The target is a deazaflavin-dependent oxidoreductase of the nitroreductase family, from Modestobacter.

Target sequence: MSTSPRAAAARRTGRVNGVVLALLRSPARRLLSRRVCALRYVGPVSGATVTLPVQYATEPGRVLVLAGGAEHKRWWRAFSRPTRVQVLLDGAWRDGVGVVLPEPERAAALADYRAQVGHVPDDTRDPLVEITLAG

Starting minibinder: SEEDKDIVELVIKIFEYLNAPDPEEKKKIREEVGKKYPKFKDIDFADLSDERFEELLARSLRAIARLAAEEAAAQ

Computed backbone of the complex, before any changes:
């Protein structure tokens, strides 16, 4: 079976993510100029622990993650219903629950996300995951 | 270790490129990478040869380890 361009892109993305995760777990994480955290959760299909770095916006008691390029990614589908997730913030894992926001909640939260992250198309249909942090 | 920071920053830019939701942002990142890292100027990151890609990642992991040790020693 020949490697498709999408399969090759997914493999390379996974390899890059591994380096970013190593950075996030280290004191050198301050080199990140954007807000990047890691998500860790149990994949609903595989049953395996999934860990990946994402850009995020933060609000009191929550983290917002836009699944940019969602058609090429599968991770956000785990949050089609409320799902336990851990978030690596400033070197420490925080417990939370993540869910893809429905309208109109998505529209309001996306405005907050855009204000912090920027570079988000006005007409994006990408899923926005809200992670409500425990404690 | 400015070379270590540069290698890590390059991988961070590749990460940002892969996750950018907007073609205009992808274009800006590619231009920035090409300016600072000329050998990657016109390279589609998905098309980098596996050998060059592996070398970049290995170098970045070593750079992260050295930078982390420097941070610990500075305290």
């Amino acid at each position: 079976m020949s490697t498709s361009p999408r399969a090759a892109a997914a493999r390379r993305t996974g390899r890059v993510n591994g380096v970013v995760l190593a950075l996030l777990r280290s004191p050198a994480r301050r080199l990140l100029s954007r807000r990047v955290c890691a998500l860790r959760y149990v994949g609903p299909v595989s049953g395996a622990t999934v860990t990946l770095p994402v850009q995020y916006a933060t609000e009191p008691g929550r983290v917002l993650v836009l699944a940019g390029g969602a058609e090429h990614k599968r991770w956000w589908r785990a949050f089609s219903r409320p799902t336990r997730v851990q978030v690596l913030l400033d070197g420490a894992w925080r417990d939370g629950v993540g869910v893809v926001l429905p309208e109109p909640e998505r529209a309001a939260a996306l405005a907050d996300y855009r204000a912090q992250v920027g570079h988000v198309p006005d007409d994006t249909r990408d899923p926005l995951v809200e992670i409500t942090l425990a404690g | 270790s400015e070379e270590d920071k540069d290698i890590v920053e390059l991988v961070i830019k590749i990460f940002e490129y892969l996750n950018a939701p907007d073609p205009e942002e992808k274009k800006k990142i590619r231009e920035e990478v090409g300016k600072k890292y000329p050998k990657f100027k016109d390279i589609d990151f998905a098309d980098l040869s596996d050998e060059r890609f592996e070398e970049l990642l290995a170098r970045s992991l070593r750079a992260i380890a050295r930078l982390a040790a420097e941070e610990a020693a500075a305290q």

Every structure and every statement about binding here comes from computation, not from experiment.

The first design changes the binder's leucine 18 to methionine and leucine 61 to arginine, and its predicted binding surpasses that of the starting sequence. Leu18 touches only target Val16, whereas the longer methionine also reaches Arg12 and Thr13. Arg61 keeps the contact with target Val19 and hydrogen-bonds to the Gly18 backbone, though it sits near the like charge of Arg15. Either substitution could be responsible, and both carry forward in the running best.

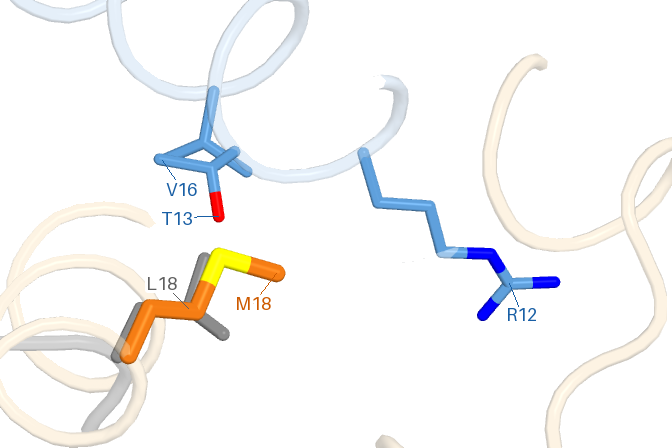
Leucine 18 to methionine beside target Arg12, Thr13 and Val16, with the old side chain gray, the new one orange and target residues blue. Throughout, dashed lines are the polar contacts of just the one model drawn; the discussion ignores those that don't recur across predictions.

From what the model says, glutamate 16 to aspartate with phenylalanine 53 to tryptophan likely diminishes binding. Asp16 retains the salt bridge to target Arg34. Trp53 still rests on target Arg12 and Val16 but loses Arg15, so the larger ring may fit this helical surface less well. The running best stays.

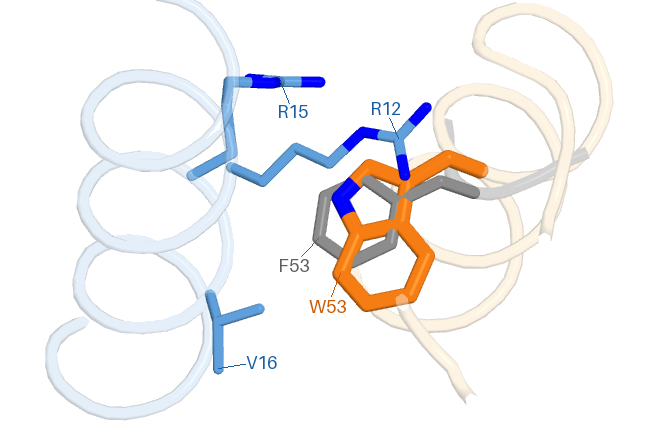
Phenylalanine 53 to tryptophan, with target Arg12, Arg15 and Val16.

With phenylalanine 15 to tryptophan, proline 21 to arginine, glutamate 25 to histidine and phenylalanine 53 to leucine, predicted binding improves. Trp15 keeps the phenylalanine's hold on target Val20, Val36, Pro53 and Val54, adds Val16 and Gln55, and hydrogen-bonds to Asn17, which a phenyl ring cannot do. Where Pro21 merely touches target Pro121, Arg21 adds a salt bridge to Asp126 and hydrogen bonds to the backbone of Leu66 and Ala67.

His25 stays against target His119 without the glutamate's hydrogen bond, and Leu53 covers target Arg12 and Val16. Positions 15 and 21 are the plausible sources of the gain, though neither is tested alone. This design becomes the running best.

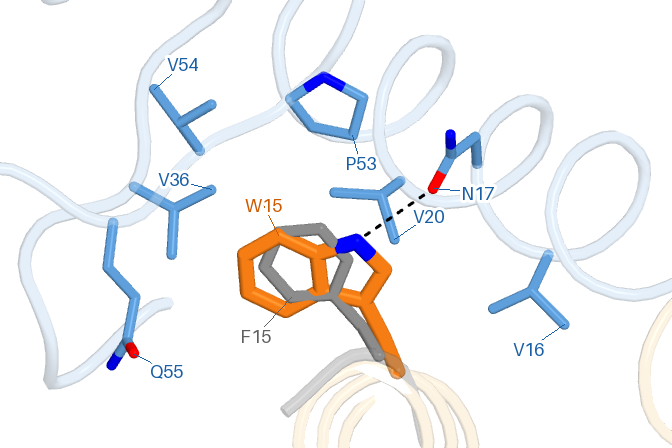
Phenylalanine 15 to tryptophan among target Val16, Asn17, Val20, Val36, Pro53, Val54 and Gln55.

Leucine 48 to isoleucine with arginine 61 to tyrosine is predicted to leave binding about the same. Position 48 bonds to target Arg12 through its backbone, which either side chain allows. Tyr61 extends the contact from target Val19 to Gly18 and Ala22 and adds hydrogen bonds to their helix, but brings no net gain, so neither substitution is kept.

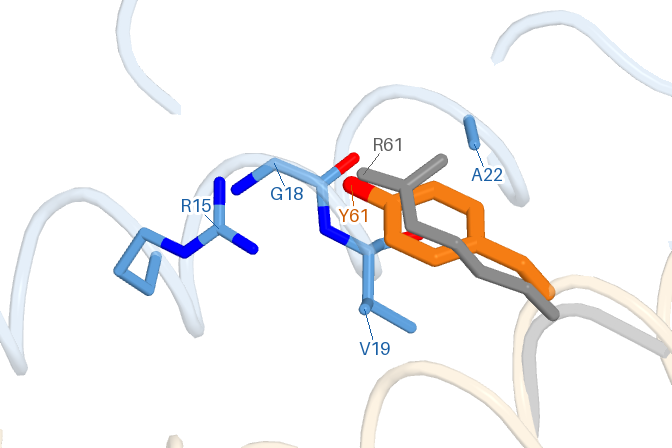
Arginine 61 to tyrosine, with target Arg15, Gly18, Val19 and Ala22.

Carrying alanine 20 to glutamate, glutamate 54 to arginine, leucine 57 to asparagine and glutamate 71 to leucine, the binder is expected to attach far less firmly. Arg54 replaces a salt bridge to target Arg15 with a like charge, a likely source of repulsion. Asn57 gives up packing on target Arg15 and Val16 for a hydrogen bond to the backbone, Leu71 loses the salt bridge to target Arg30, and Glu20 only grazes target His119. The design is dropped.

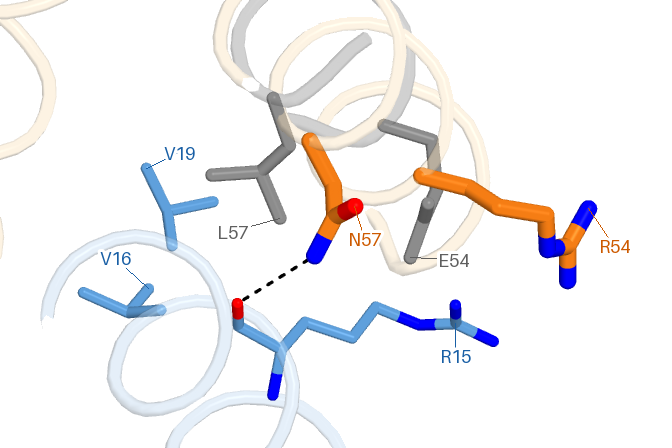
Leucine 57 to asparagine and glutamate 54 to arginine, with target Arg15, Val16 and Val19.

The next design combines isoleucine 14 to valine, glutamate 16 to aspartate, arginine 21 to lysine and leucine 53 to threonine, and its computed binding trails that of the running best. Lys21 lies on target Leu66 and Gly68 without the arginine's hydrogen bonds or salt bridge. The small, polar Thr53 loses target Arg12 and Val16. Positions 14 and 16 keep much the same contacts, so suspicion falls on the other two.

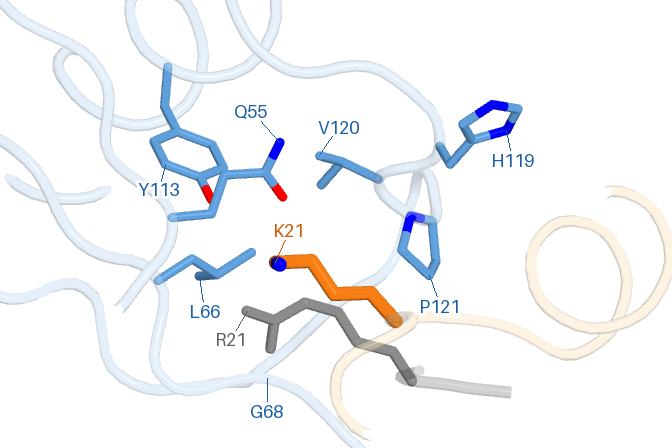
Arginine 21 to lysine, with target Leu66, Gly68, Pro121 and nearby residues.

Glutamate 9 to aspartate with lysine 13 to tyrosine likely has little effect on binding, according to the model. Asp9 preserves the salt bridge to target Arg34, and Tyr13 replaces a like charge near that arginine with packing and a hydrogen bond. That looks favorable, but the binder's Arg21 loses its hydrogen bonds to the target backbone, perhaps offsetting it. The running best stands.

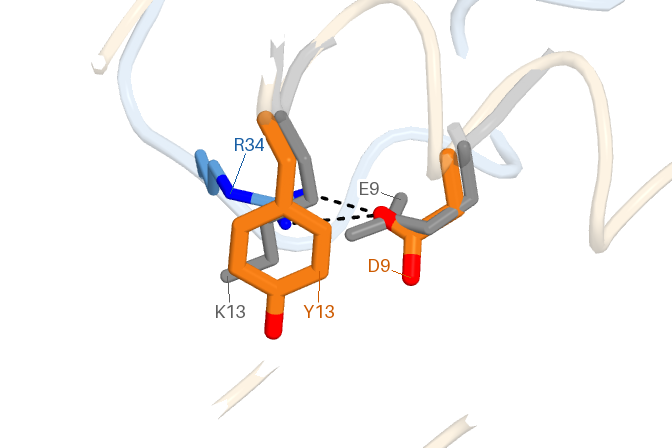
Glutamate 9 to aspartate and lysine 13 to tyrosine around target Arg34.

With aspartate 22 to threonine and serine 60 to glycine, predicted binding holds. Thr22 trades a hydrogen bond to target His119 for contact with Pro121, suggesting that the bond is worth little. Position 60 only brushes target Val19 in either form. Neither substitution is retained.

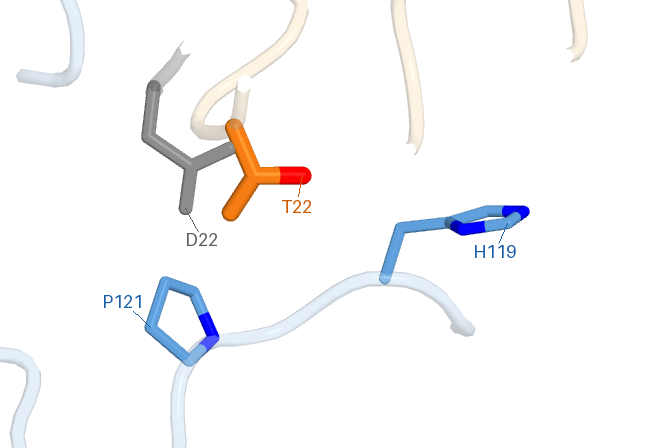
Aspartate 22 to threonine, with target His119 and Pro121.

Glutamate 16 to glycine, aspartate 22 to serine, leucine 48 to isoleucine and glutamate 71 to arginine are together predicted to leave binding essentially unchanged. Gly16 and Ser22 lose their contacts with target Arg34 and His119, while Ile48 keeps its backbone bond. Arg71 gives up the salt bridge to target Arg30 and lies on Pro27 and Ala28. These polar contacts appear dispensable, perhaps because they are exposed to water and the binder's Glu9 can still pair with Arg34. Nothing carries forward.

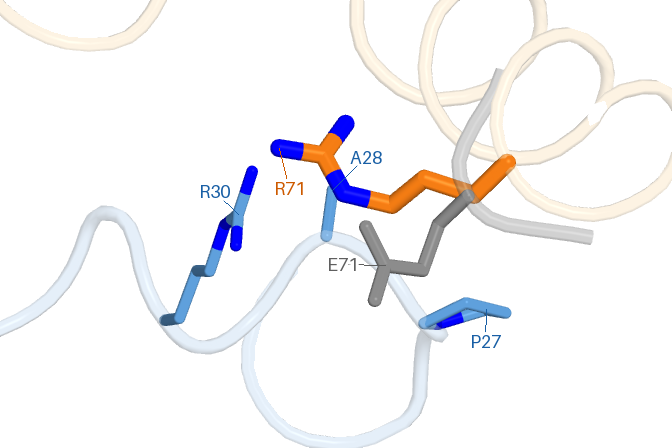
Glutamate 71 to arginine, with target Pro27, Ala28 and Arg30.

Carrying leucine 48 to isoleucine and glutamate 54 to aspartate, the binder is expected to attach about as firmly as the running best, which stays. Both keep their interactions, Ile48 with target Arg12 and Asp54 with target Arg15. At position 54, charge seems to matter more than length.

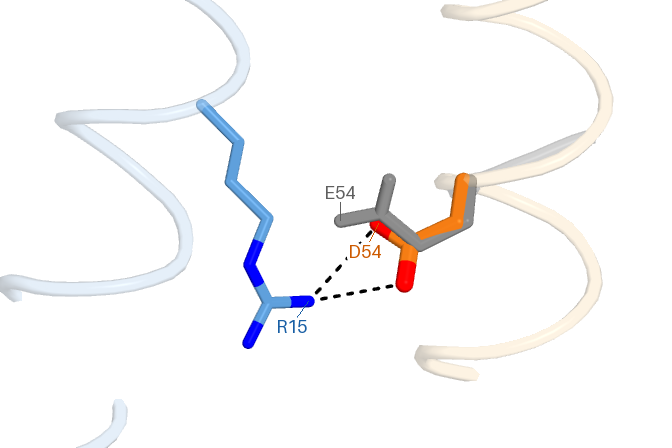
Glutamate 54 to aspartate opposite target Arg15.

Modelled binding with alanine 72 to isoleucine and alanine 74 to arginine resembles that of the running best. Neither alanine has a stable contact; Ile72 now reaches target Pro27, while Arg74 finds no partner. This end of the binder's third helix seems peripheral, and the alanines remain.

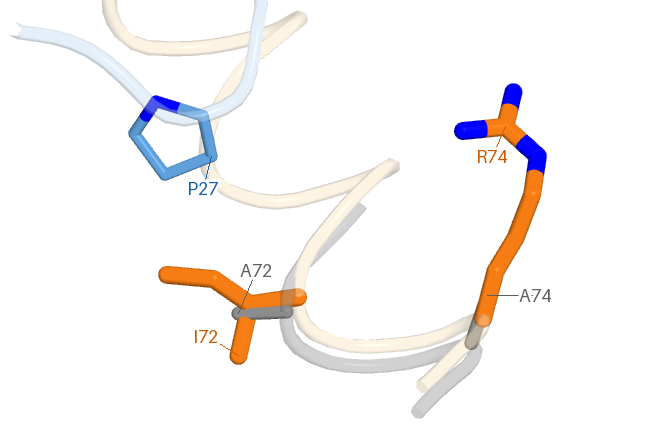
Alanine 72 to isoleucine and alanine 74 to arginine, with target Pro27.

The model says that valine 8 to leucine, asparagine 19 to arginine, alanine 20 to leucine and arginine 21 to lysine together likely reduce binding. Val8 sits against target Leu23 and Leu31, which the larger leucine only skims. Lys21 again lacks the arginine's polar network and just grazes target Gly69. Arg19 makes only glancing contacts, including one with the positive target Lys73, and Leu20 makes no stable contact. All are discarded.

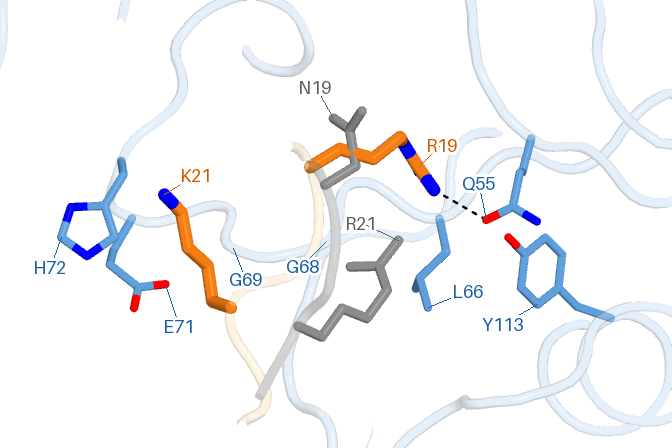
Arginine 21 to lysine and asparagine 19 to arginine, near target Gln55, Leu66, Gly68 and Gly69.

With glutamate 54 to aspartate, leucine 57 to glutamate, alanine 68 to arginine and glutamine 75 to histidine, predicted binding stays level. Asp54 keeps its salt bridge to target Arg15, and Glu57 adds another while still touching Val19, which may compensate for the leucine's lost packing. Arg68 rests on target Pro27 as the alanine does, and His75 loses a marginal contact with target Arg30. The running best is unchanged.

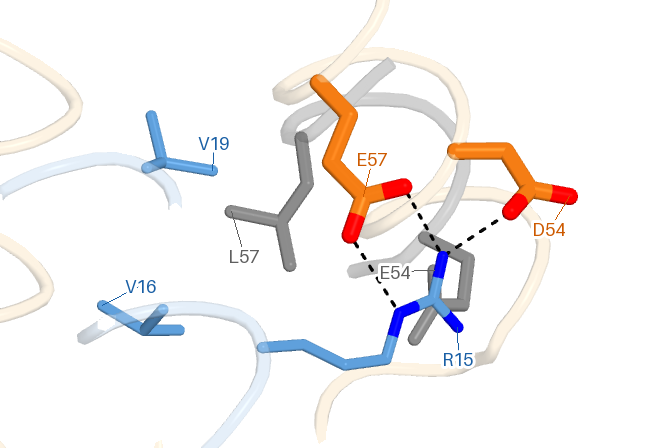
Leucine 57 to glutamate and glutamate 54 to aspartate, with target Arg15, Val16 and Val19.

Methionine 18 to tyrosine with arginine 21 to proline is predicted to make little difference to binding. Tyr18 covers target Arg12, Thr13 and Val16, just as the methionine does. Pro21 touches target Gly68 and Pro121 but forfeits all the arginine's polar bonds, so Arg21 is not indispensable. Proline may stiffen the loop, or the tyrosine may compensate; the contacts do not settle it. Neither is kept.

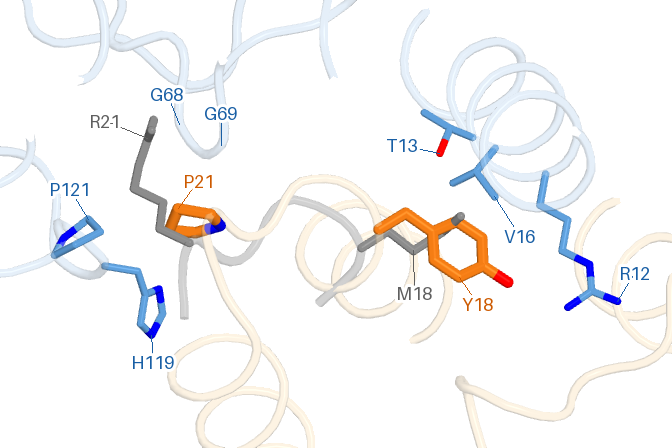
Arginine 21 to proline and methionine 18 to tyrosine, with target Arg12, Thr13, Val16, Gly68 and Pro121.

Carrying glutamate 16 to proline and asparagine 19 to leucine, the binder is expected to hold on much less firmly. Pro16 loses the salt bridge to target Arg34, but glycine does so without penalty. More likely, proline distorts the first helix right beside the binder's Trp15. Leu19 gains a contact with target Thr13 as the binder's Met18 loses it, and may share the blame.

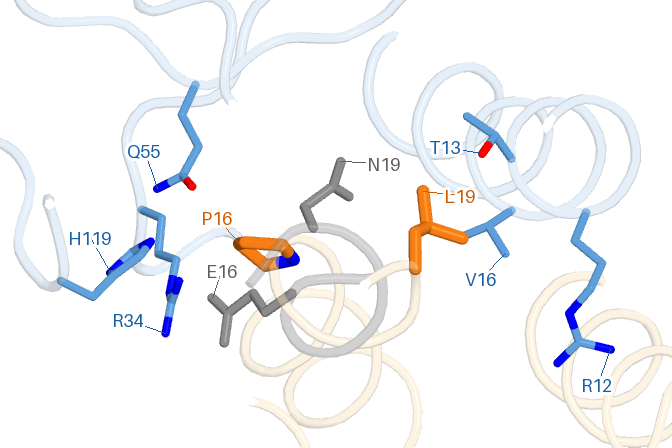
Asparagine 19 to leucine and glutamate 16 to proline, the old binder laid onto the new pose, with target Thr13, Arg34 and Gln55.

With valine 8 to threonine, asparagine 19 to histidine, glutamate 54 to arginine and serine 60 to asparagine, computed binding falls far behind the running best. Arg54 again confronts target Arg15 with a like charge, making it the leading suspect. Thr8 brings a hydroxyl to a hydrophobic patch, keeping target Leu23 but losing Leu31. His19 gains contact with target Lys73, and Asn60 remains marginal.

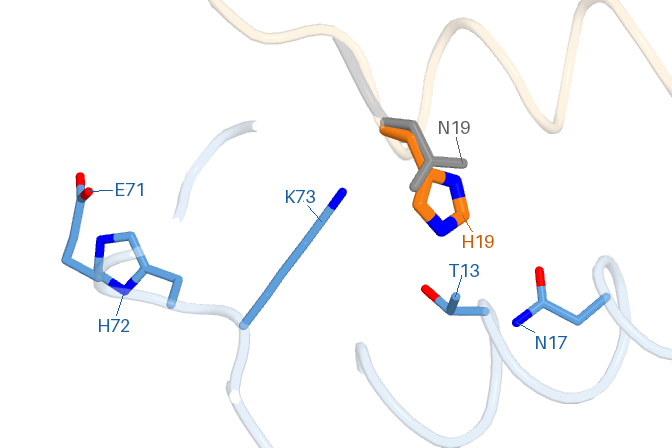
Asparagine 19 to histidine, with target Thr13, Asn17, Glu71, His72 and Lys73.

By the model's account, glutamate 16 to alanine, arginine 21 to methionine, leucine 53 to isoleucine and arginine 61 to lysine likely weaken binding. Met21 lies on target Leu66, Gly68 and Pro121 but cannot pair with Asp126. The beta-branched Ile53 loses target Val16 and scarcely reaches Arg12. Ala16 lets go of target Arg34, while Lys61 keeps target Val19. Positions 21 and 53 seem the likelier causes, and the design is set aside.

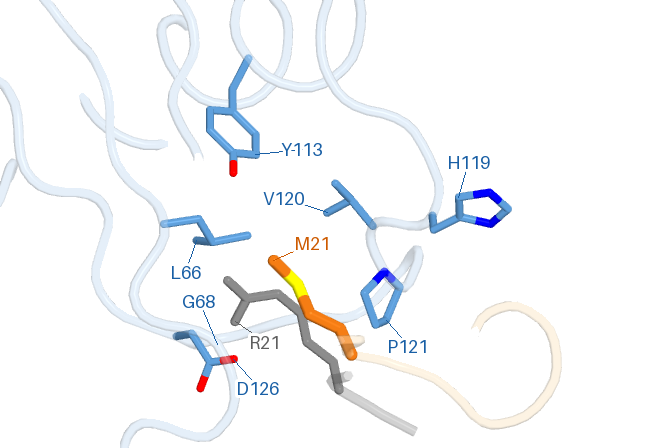
Arginine 21 to methionine, with target Leu66, Gly68, Pro121 and Asp126.

With glutamate 9 to glutamine and leucine 67 to phenylalanine, predicted binding holds steady. Gln9 exchanges the salt bridge to target Arg34 for a hydrogen bond to the Leu31 backbone. Phe67 keeps target Leu31 and adds Ala28, without a net benefit, so neither is adopted.

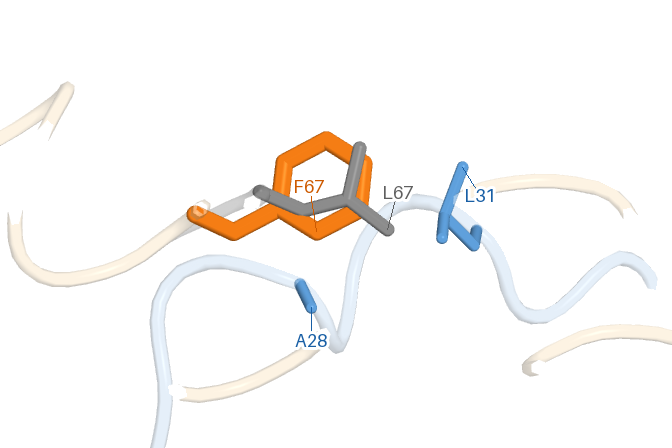
Leucine 67 to phenylalanine, with target Ala28 and Leu31.

The best design overall is therefore the third, which carries Trp15, Met18, Arg21, His25, Leu53 and Arg61. It is predicted to bind better than the starting sequence, with a confidently modelled interface.

Final sequence: SEEDKDIVELVIKIWEYMNARDPEHKKKIREEVGKKYPKFKDIDFADLSDERLEELLARSRRAIARLAAEEAAAQ

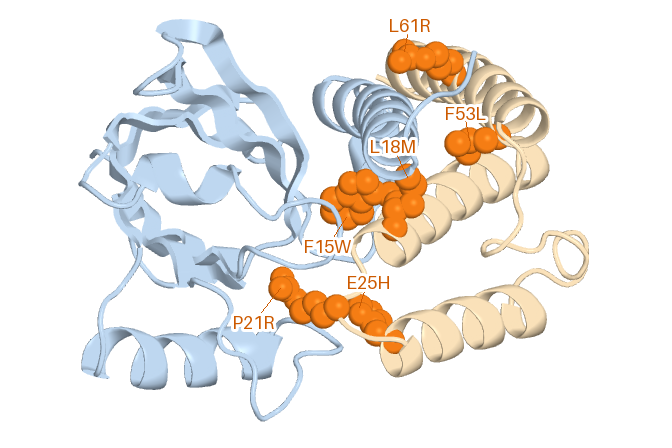
The final complex, with the target pale blue, the binder pale orange and side chains that differ from the start as orange spheres.

The predictions favor a binder that covers the hydrophobic face running through target Val16, Val19, Val20, Leu23 and Leu31. Tryptophan at binder position 15 appears central, reaching the target's strands and hydrogen-bonding to Asn17. Around it, the favored residues are valine at 8, isoleucine at 12, methionine or possibly tyrosine at 18, and leucine at 53 and 57, although glutamate is tolerated at 57. Position 54 should be acidic to meet target Arg15. Arginine at 21 suits target Asp126 and the nearby backbone, with proline a possible alternative.

The predictions argue most strongly against arginine at 54 and proline at 16. Lysine or methionine at 21, tryptophan or beta-branched residues at 53, and replacements for Val8 or Asn19 appear only in designs predicted to bind less well, though always alongside other substitutions. Positions 9, 22 and 48 and the far end of the third helix are more forgiving, and extra contacts at that end bring no predicted gain.